Scientist: What surface does the binder cover on this target, an EthD family reductase from Arthrobacter?

Colleague: Mainly a helical stretch and some neighboring strand residues, where aromatic and aliphatic side chains lie among acidic ones. All the structures and binding effects we discuss are computed, not measured.

Scientist: The target sequence is: MYKLIFVTKRKAGLSQEEYFQHYAEVHFPLATAIPGLISYNQMPIVHGAWYGSDSFPDYDAVSEYTFESKEAADLAYASPEGIALNEDTGEFIDWDTVLTIPVEVNQSHTAAKHWVKNRVHQE

The starting design, a 76-residue minibinder, is: MSEVEQARAELKRLIERLRELVREFSRRDSHHRIIANHGLYLASIEQIVEGQSDDLAHLRAGVSFLRKYVRFAESQ

How do they meet?

Colleague: Through the binder's second and third helices. The second runs from target Asp96 past Phe6 and Tyr77 to Asp74, while the third lies along Pro80, Ile83, Glu87 and Trp95. This design is our first template, the best so far, against which a variant is compared.

Scientist: What happens with L40G, A61W, F65D and K68R together?

Colleague: The variant is predicted to destabilize the complex, and it has no reliable pose. In the template, binder Leu40 rests on target Phe6 and Tyr77, Ala61 on Ile83, and Phe65 on Asn86, Glu87 and Trp95, while Lys68 forms a salt bridge with Glu87. Glycine removes a hydrophobic side chain and aspartate brings negative charge near Glu87, but no single mutation can be blamed.

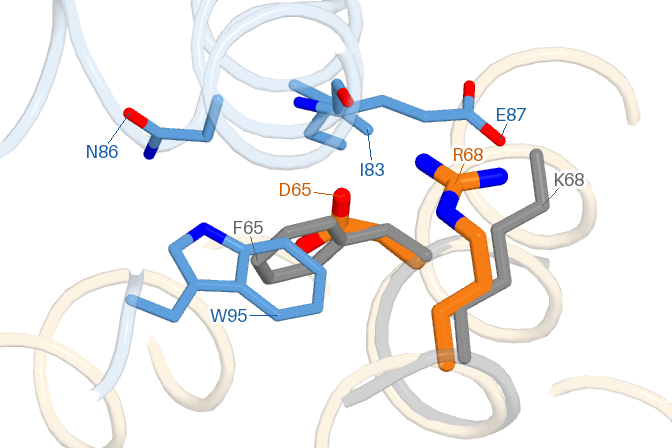
F65D and K68R overlaid on the template's pose near target Ile83, Asn86, Glu87 and Trp95, with old side chains gray, new ones orange and target residues blue. These views use one predicted model apiece and draw its polar contacts as dashes; only those that persist from model to model count as bonds in the text.

Scientist: And L40F alone, in the second helix?

Colleague: It is predicted to stabilize the complex. Phenylalanine keeps leucine's contacts with target Phe6 and Tyr77 and also reaches the strand residues Leu4 and Thr100. The ring probably fills this hydrophobic site more fully, outweighing the loss of binder Arg33's packing against target Asp96 and binder Asn37's hydrogen bond to the Trp95 backbone. This becomes the template.

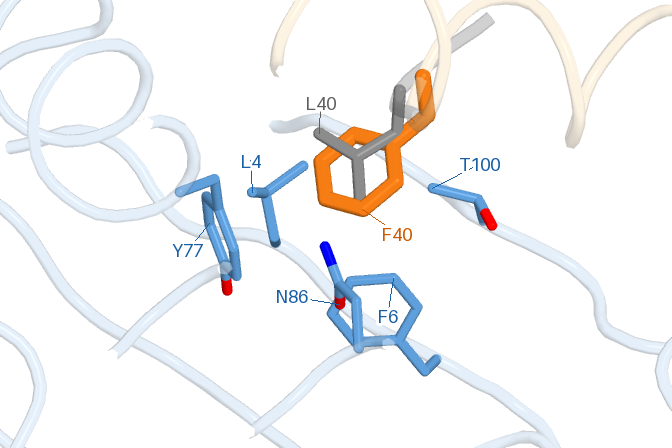
L40F with target Leu4, Phe6, Tyr77, Asn86 and Thr100.

Scientist: What does A61W do by itself?

Colleague: It is predicted to destabilize the complex severely. The binder's small Ala61, in the third helix, sits against target Ile83, and with tryptophan no dependable placement emerges. There is probably too little room between the helices for so large a ring.

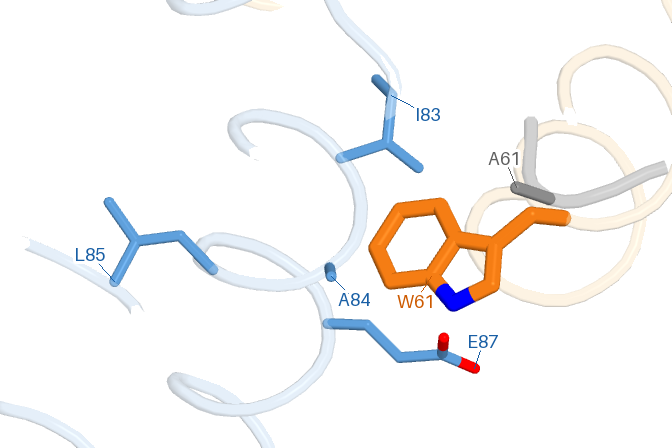
A61W overlaid on the template's pose near target Ile83, Ala84, Leu85 and Glu87.

Scientist: How about F40A?

Colleague: Strong destabilization is predicted, and the binder's position becomes uncertain. A methyl group cannot span target Leu4, Phe6, Tyr77 and Thr100 as the ring does. With phenylalanine ahead of leucine and alanine faring poorly, the site appears to reward hydrophobic bulk.

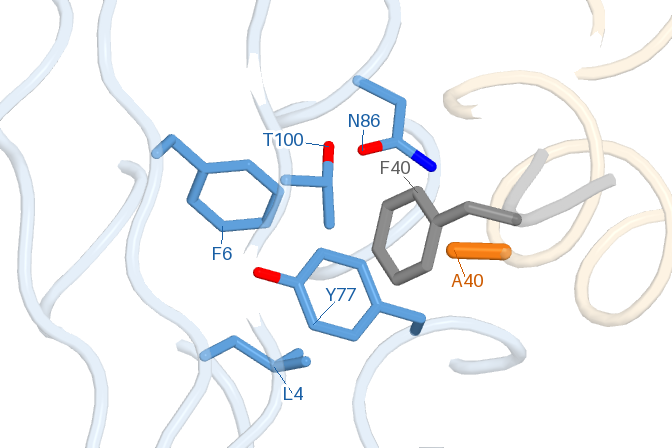
F40A with target Leu4, Phe6, Tyr77, Asn86 and Thr100.

Scientist: What about F72Q, toward the end of the third helix?

Colleague: That mutation is predicted to destabilize the complex greatly. Binder Phe72 lies against target Trp95 and Asp96, whereas the glutamine variant has no trustworthy pose. A flexible polar amide is presumably a poor substitute for a flat hydrophobic face beside tryptophan.

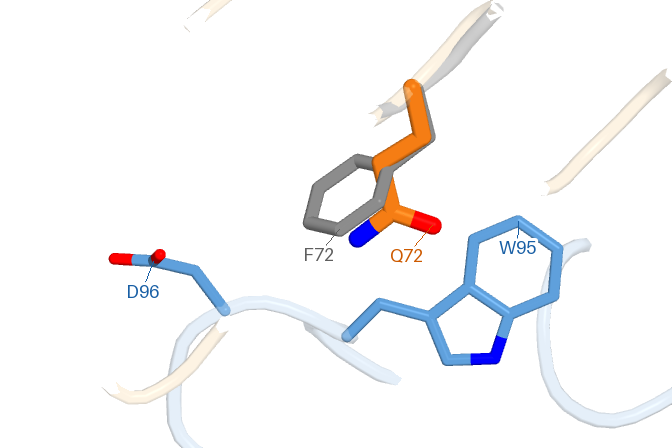
F72Q overlaid on the template's pose near target Trp95 and Asp96.

Scientist: And Q47R, in the second helix?

Colleague: Arginine is predicted to stabilize the complex. Like the glutamine, it leans on target Asp74 and Ala78, but its positive charge adds a salt bridge to Asp74. That likely explains the gain, even though binder Lys68 lets go of target Glu87. Arg47 joins Phe40 in the template.

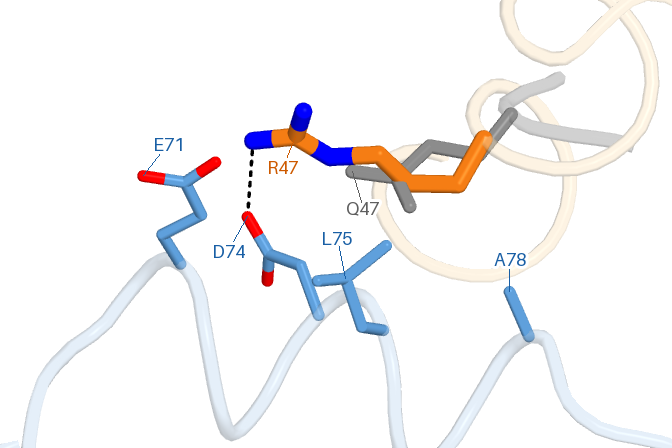
Q47R with target Glu71, Asp74, Leu75 and Ala78.

Scientist: What does S44A do, a turn away?

Colleague: Predicted stability is essentially unchanged. Serine and alanine both nestle against target Tyr77, which suggests the hydroxyl contributes little. The template keeps serine.

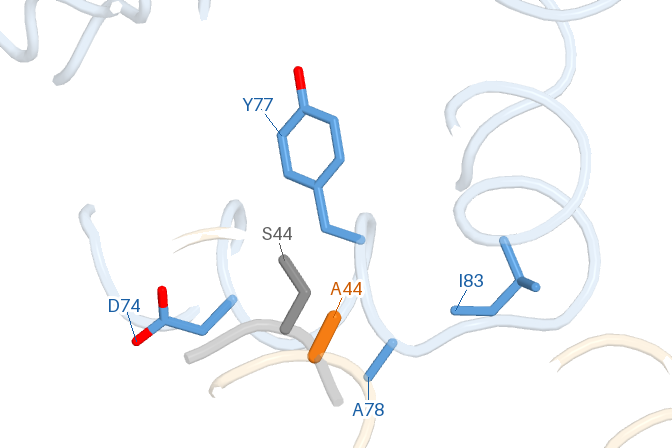
S44A with target Asp74, Tyr77, Ala78 and Ile83.

Scientist: Suppose Y41W comes with Y69F?

Colleague: The pair is predicted to destabilize the complex sharply, leaving no well-defined arrangement. Binder Tyr41 normally touches target Asn86, and binder Tyr69 touches Trp95. Tryptophan might crowd the first site, or the missing hydroxyl might matter at the second. Either way, keeping both residues aromatic is not enough.

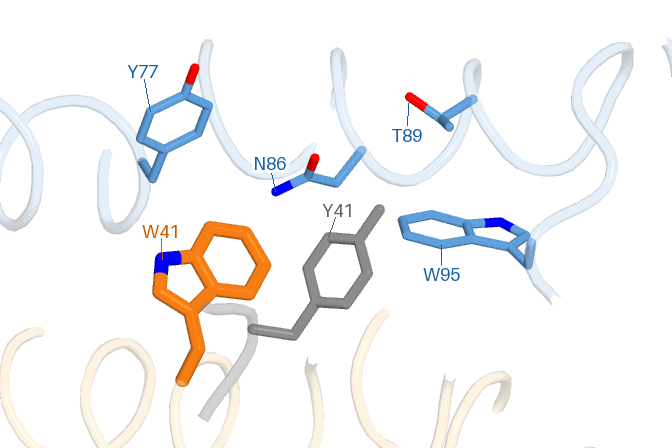
Y41W with target Tyr77, Asn86, Thr89 and Trp95.

Scientist: What follows from F40N, A43R, R47N and K68V?

Colleague: A large predicted destabilization, with no credible pose. Binder position 40 turns polar at a hydrophobic site, and position 47 loses the charge that pairs with target Asp74. Valine cannot make the salt bridge that binder Lys68 now forms with target Glu91 while lying on Trp95. Binder Ala43 has no consistent contact to lose. Several causes are plausible, and they cannot be separated.

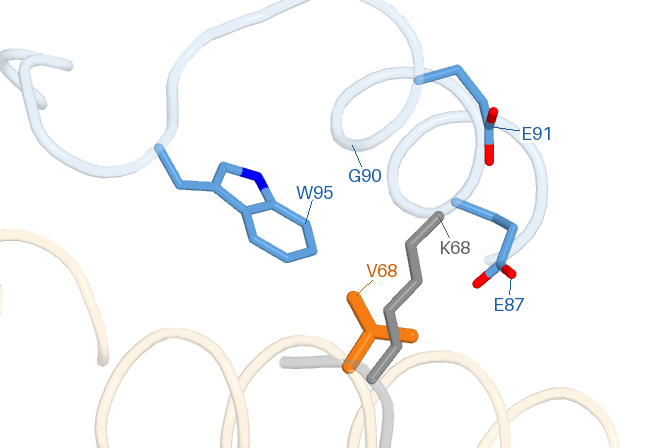
K68V overlaid on the template's pose near target Glu87, Gly90, Glu91 and Trp95.

Scientist: And R33W with H58L?

Colleague: Together they are predicted to destabilize the complex heavily. Binder Arg33 lies across target Asp96, Thr97 and Leu99, while tryptophan reaches only Asp96, though it hydrogen-bonds there. At the other end of the interface, leucine keeps binder His58's contacts with target Ser79 and Pro80 but cannot reproduce its hydrogen bond to the Ala78 backbone. Binder Phe40 also slips off target Leu4, and Phe65 off Trp95, so the pair may disturb the wider fit.

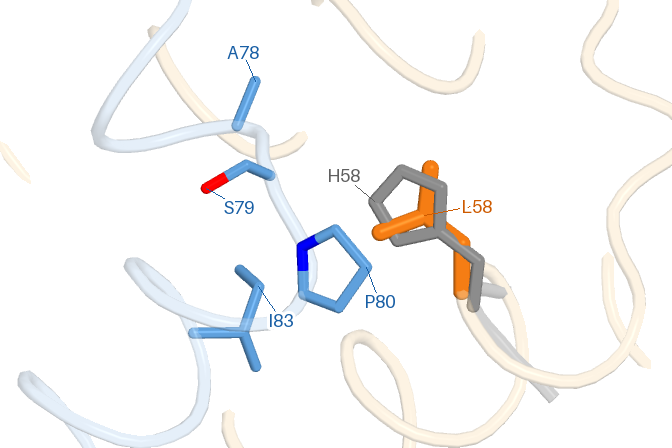
H58L with target Ala78, Ser79, Pro80 and Ile83.

Scientist: What about Q76M, the binder's terminal residue?

Colleague: Methionine is predicted to destabilize the complex. Both side chains only graze target Asp96, and binder Lys68 shifts from target Glu91 and Trp95 back to Glu87. A polar residue may suit this acidic edge better, but the contacts offer no clear explanation.

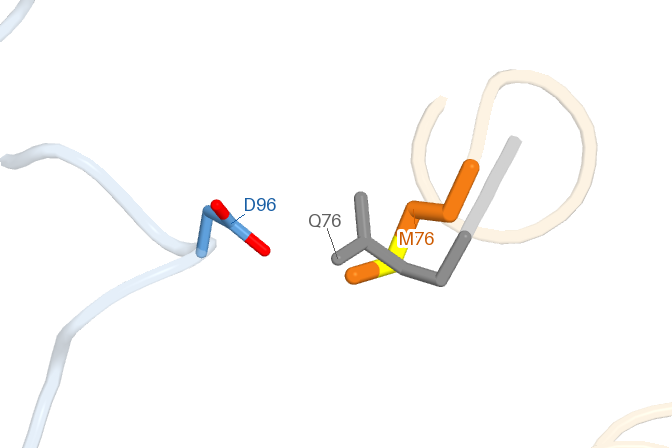
Q76M with target Asp96.

Scientist: How do Y41E and F65W fare together?

Colleague: They are predicted to destabilize the complex substantially, and the binding pose is unresolved. Glutamate replaces binder Tyr41's ring at target Asn86, adding negative charge near an acidic surface. Tryptophan may be too large for binder Phe65's place among target Asn86, Glu87 and Trp95. Either or both could be responsible.

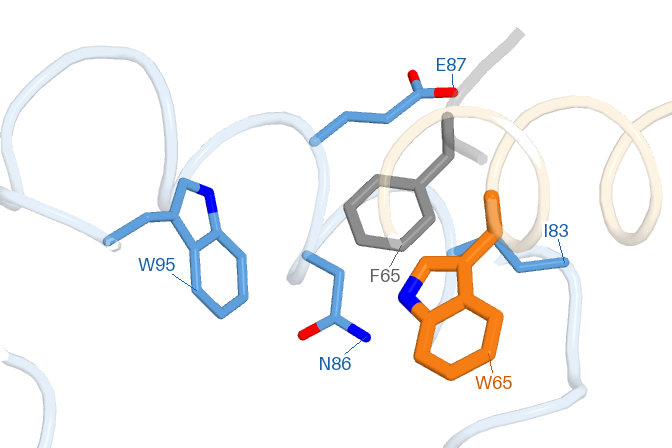
F65W with target Ile83, Asn86, Glu87 and Trp95.

Scientist: And I34N with L66Y?

Colleague: This variant is predicted to stabilize the complex. Binder Ile34 only brushes target Asp96, whereas asparagine hydrogen-bonds to its backbone. Binder Leu66 has no lasting contact, and tyrosine just reaches target Asn86. Meanwhile, binder Lys68 trades target Glu91 and Trp95 for a salt bridge with Glu87. The new hydrogen bond is an appealing explanation, but neither mutation is seen alone. Both enter the template.

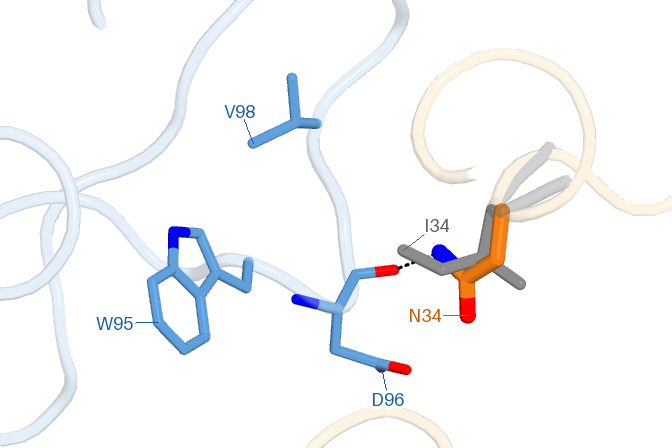
I34N with target Trp95, Asp96 and Val98.

Scientist: What does Q52E do, in the loop between the second and third helices?

Colleague: It leaves predicted stability about where it is. Neither side chain makes sustained contact with the target, so the added charge probably goes unfelt. The template keeps glutamine.

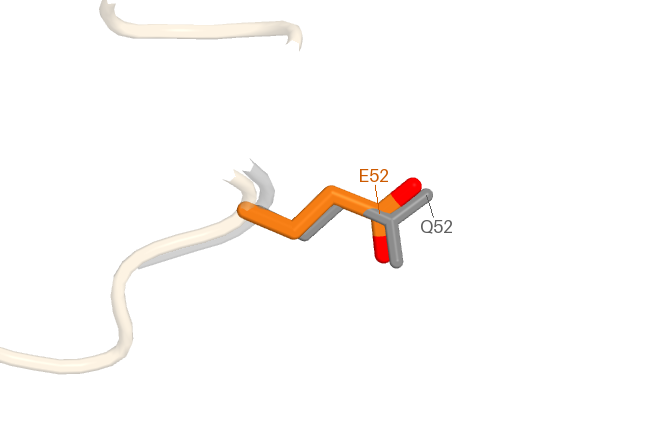
Q52E, with no target residue near enough to draw.

Scientist: What about S26E, Y41Q, S44A and G62A together?

Colleague: The combination is predicted to stabilize the complex. Binder Gln41 hydrogen-bonds to target Asn86, amide to amide, where tyrosine simply rests against it. Binder Ala62 settles onto target Ile83, which glycine scarcely reaches, and alanine also generally favors helices. Binder Ala44 keeps serine's contact with target Tyr77, position 26 stays off the interface, and Asn37 loses its packing against target Val98. Since S44A alone is neutral on an earlier template, positions 41 and 62 are the likelier contributors, though neither is isolated. All four mutations carry forward.

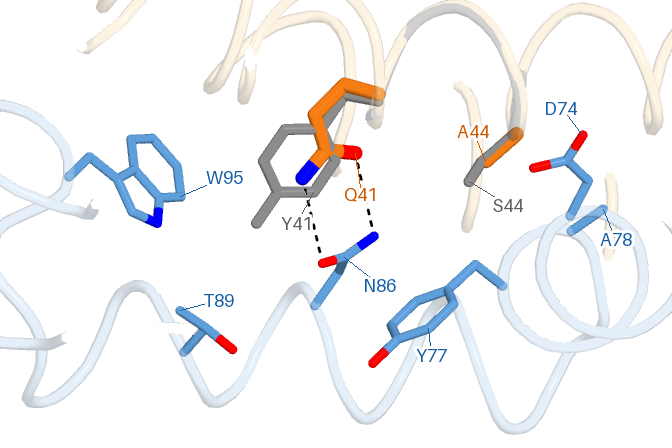
S44A and Y41Q with target Asp74, Tyr77, Ala78, Asn86, Thr89 and Trp95.

Scientist: And R27Q, in the first helix?

Colleague: No appreciable change is predicted. Neither arginine nor glutamine engages the target steadily from here, so this charge seems dispensable. The template stays as it is.

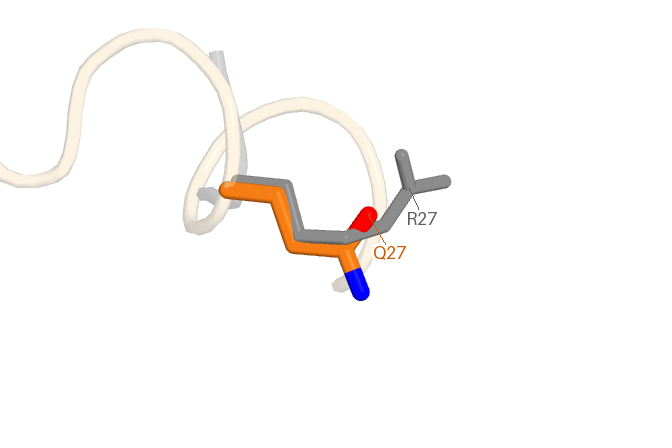
R27Q, with no target residue close enough to show.

Scientist: What about G51A, at the end of the second helix?

Colleague: The complex is predicted to be about equally stable. Neither residue holds a contact with the target, and although binder Ile48 loses touch with target Ile83, that has no evident cost. Glycine stays.

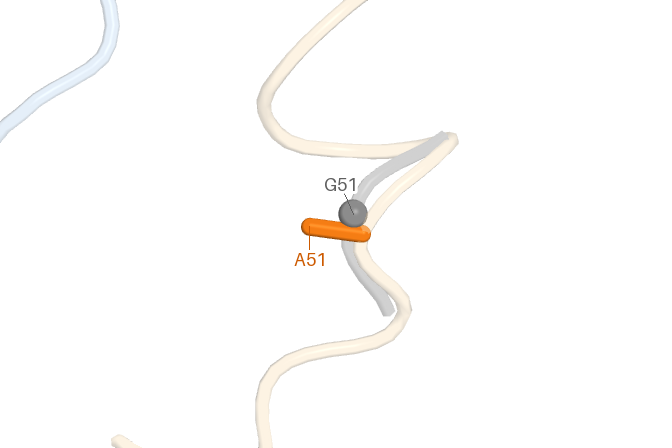
G51A, with no target residue within drawing range.

Scientist: Which design is best overall?

Colleague: The template carrying S26E, I34N, L40F, Y41Q, S44A, Q47R, G62A and L66Y. It is predicted to form a far more stable complex than the starting design, with a confidently modelled interface.

Its sequence is: MSEVEQARAELKRLIERLRELVREFERRDSHHRNIANHGFQLAAIERIVEGQSDDLAHLRAAVSFYRKYVRFAESQ

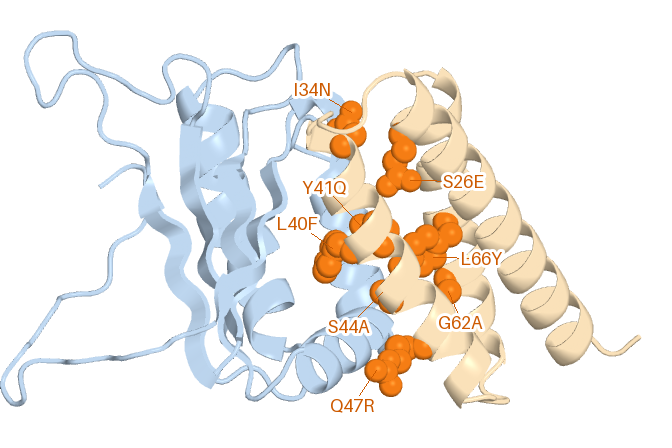
The whole final complex, with the target pale blue, the binder pale orange and side chains that differ from the start as orange spheres.

Scientist: So what does this target want from a binder?

Colleague: The predictions favor a hydrophobic center with polar partners around it. The clearest preferences are phenylalanine at binder position 40, against target Leu4, Phe6, Tyr77 and Thr100, phenylalanine at 72 beside Trp95, and arginine at 47 to pair with Asp74. Binder Phe65 and Tyr69 complete the aromatic cover of Trp95, though their support comes only from combined mutations. Small residues fit at binder positions 44, against Tyr77, and 61 and 62, near Ile83.

With less certainty, the predictions favor polar links: binder Arg33, Asn34 and Gln76 to target Asp96, Gln41 to Asn86, His58 to the Ala78 backbone, and Lys68 to a nearby glutamate. They argue against shrinking position 40, swapping the ring at 72 for an amide, or putting tryptophan at 61. The mutations at binder positions 27, 51 and 52, away from the target, offer no predicted gain.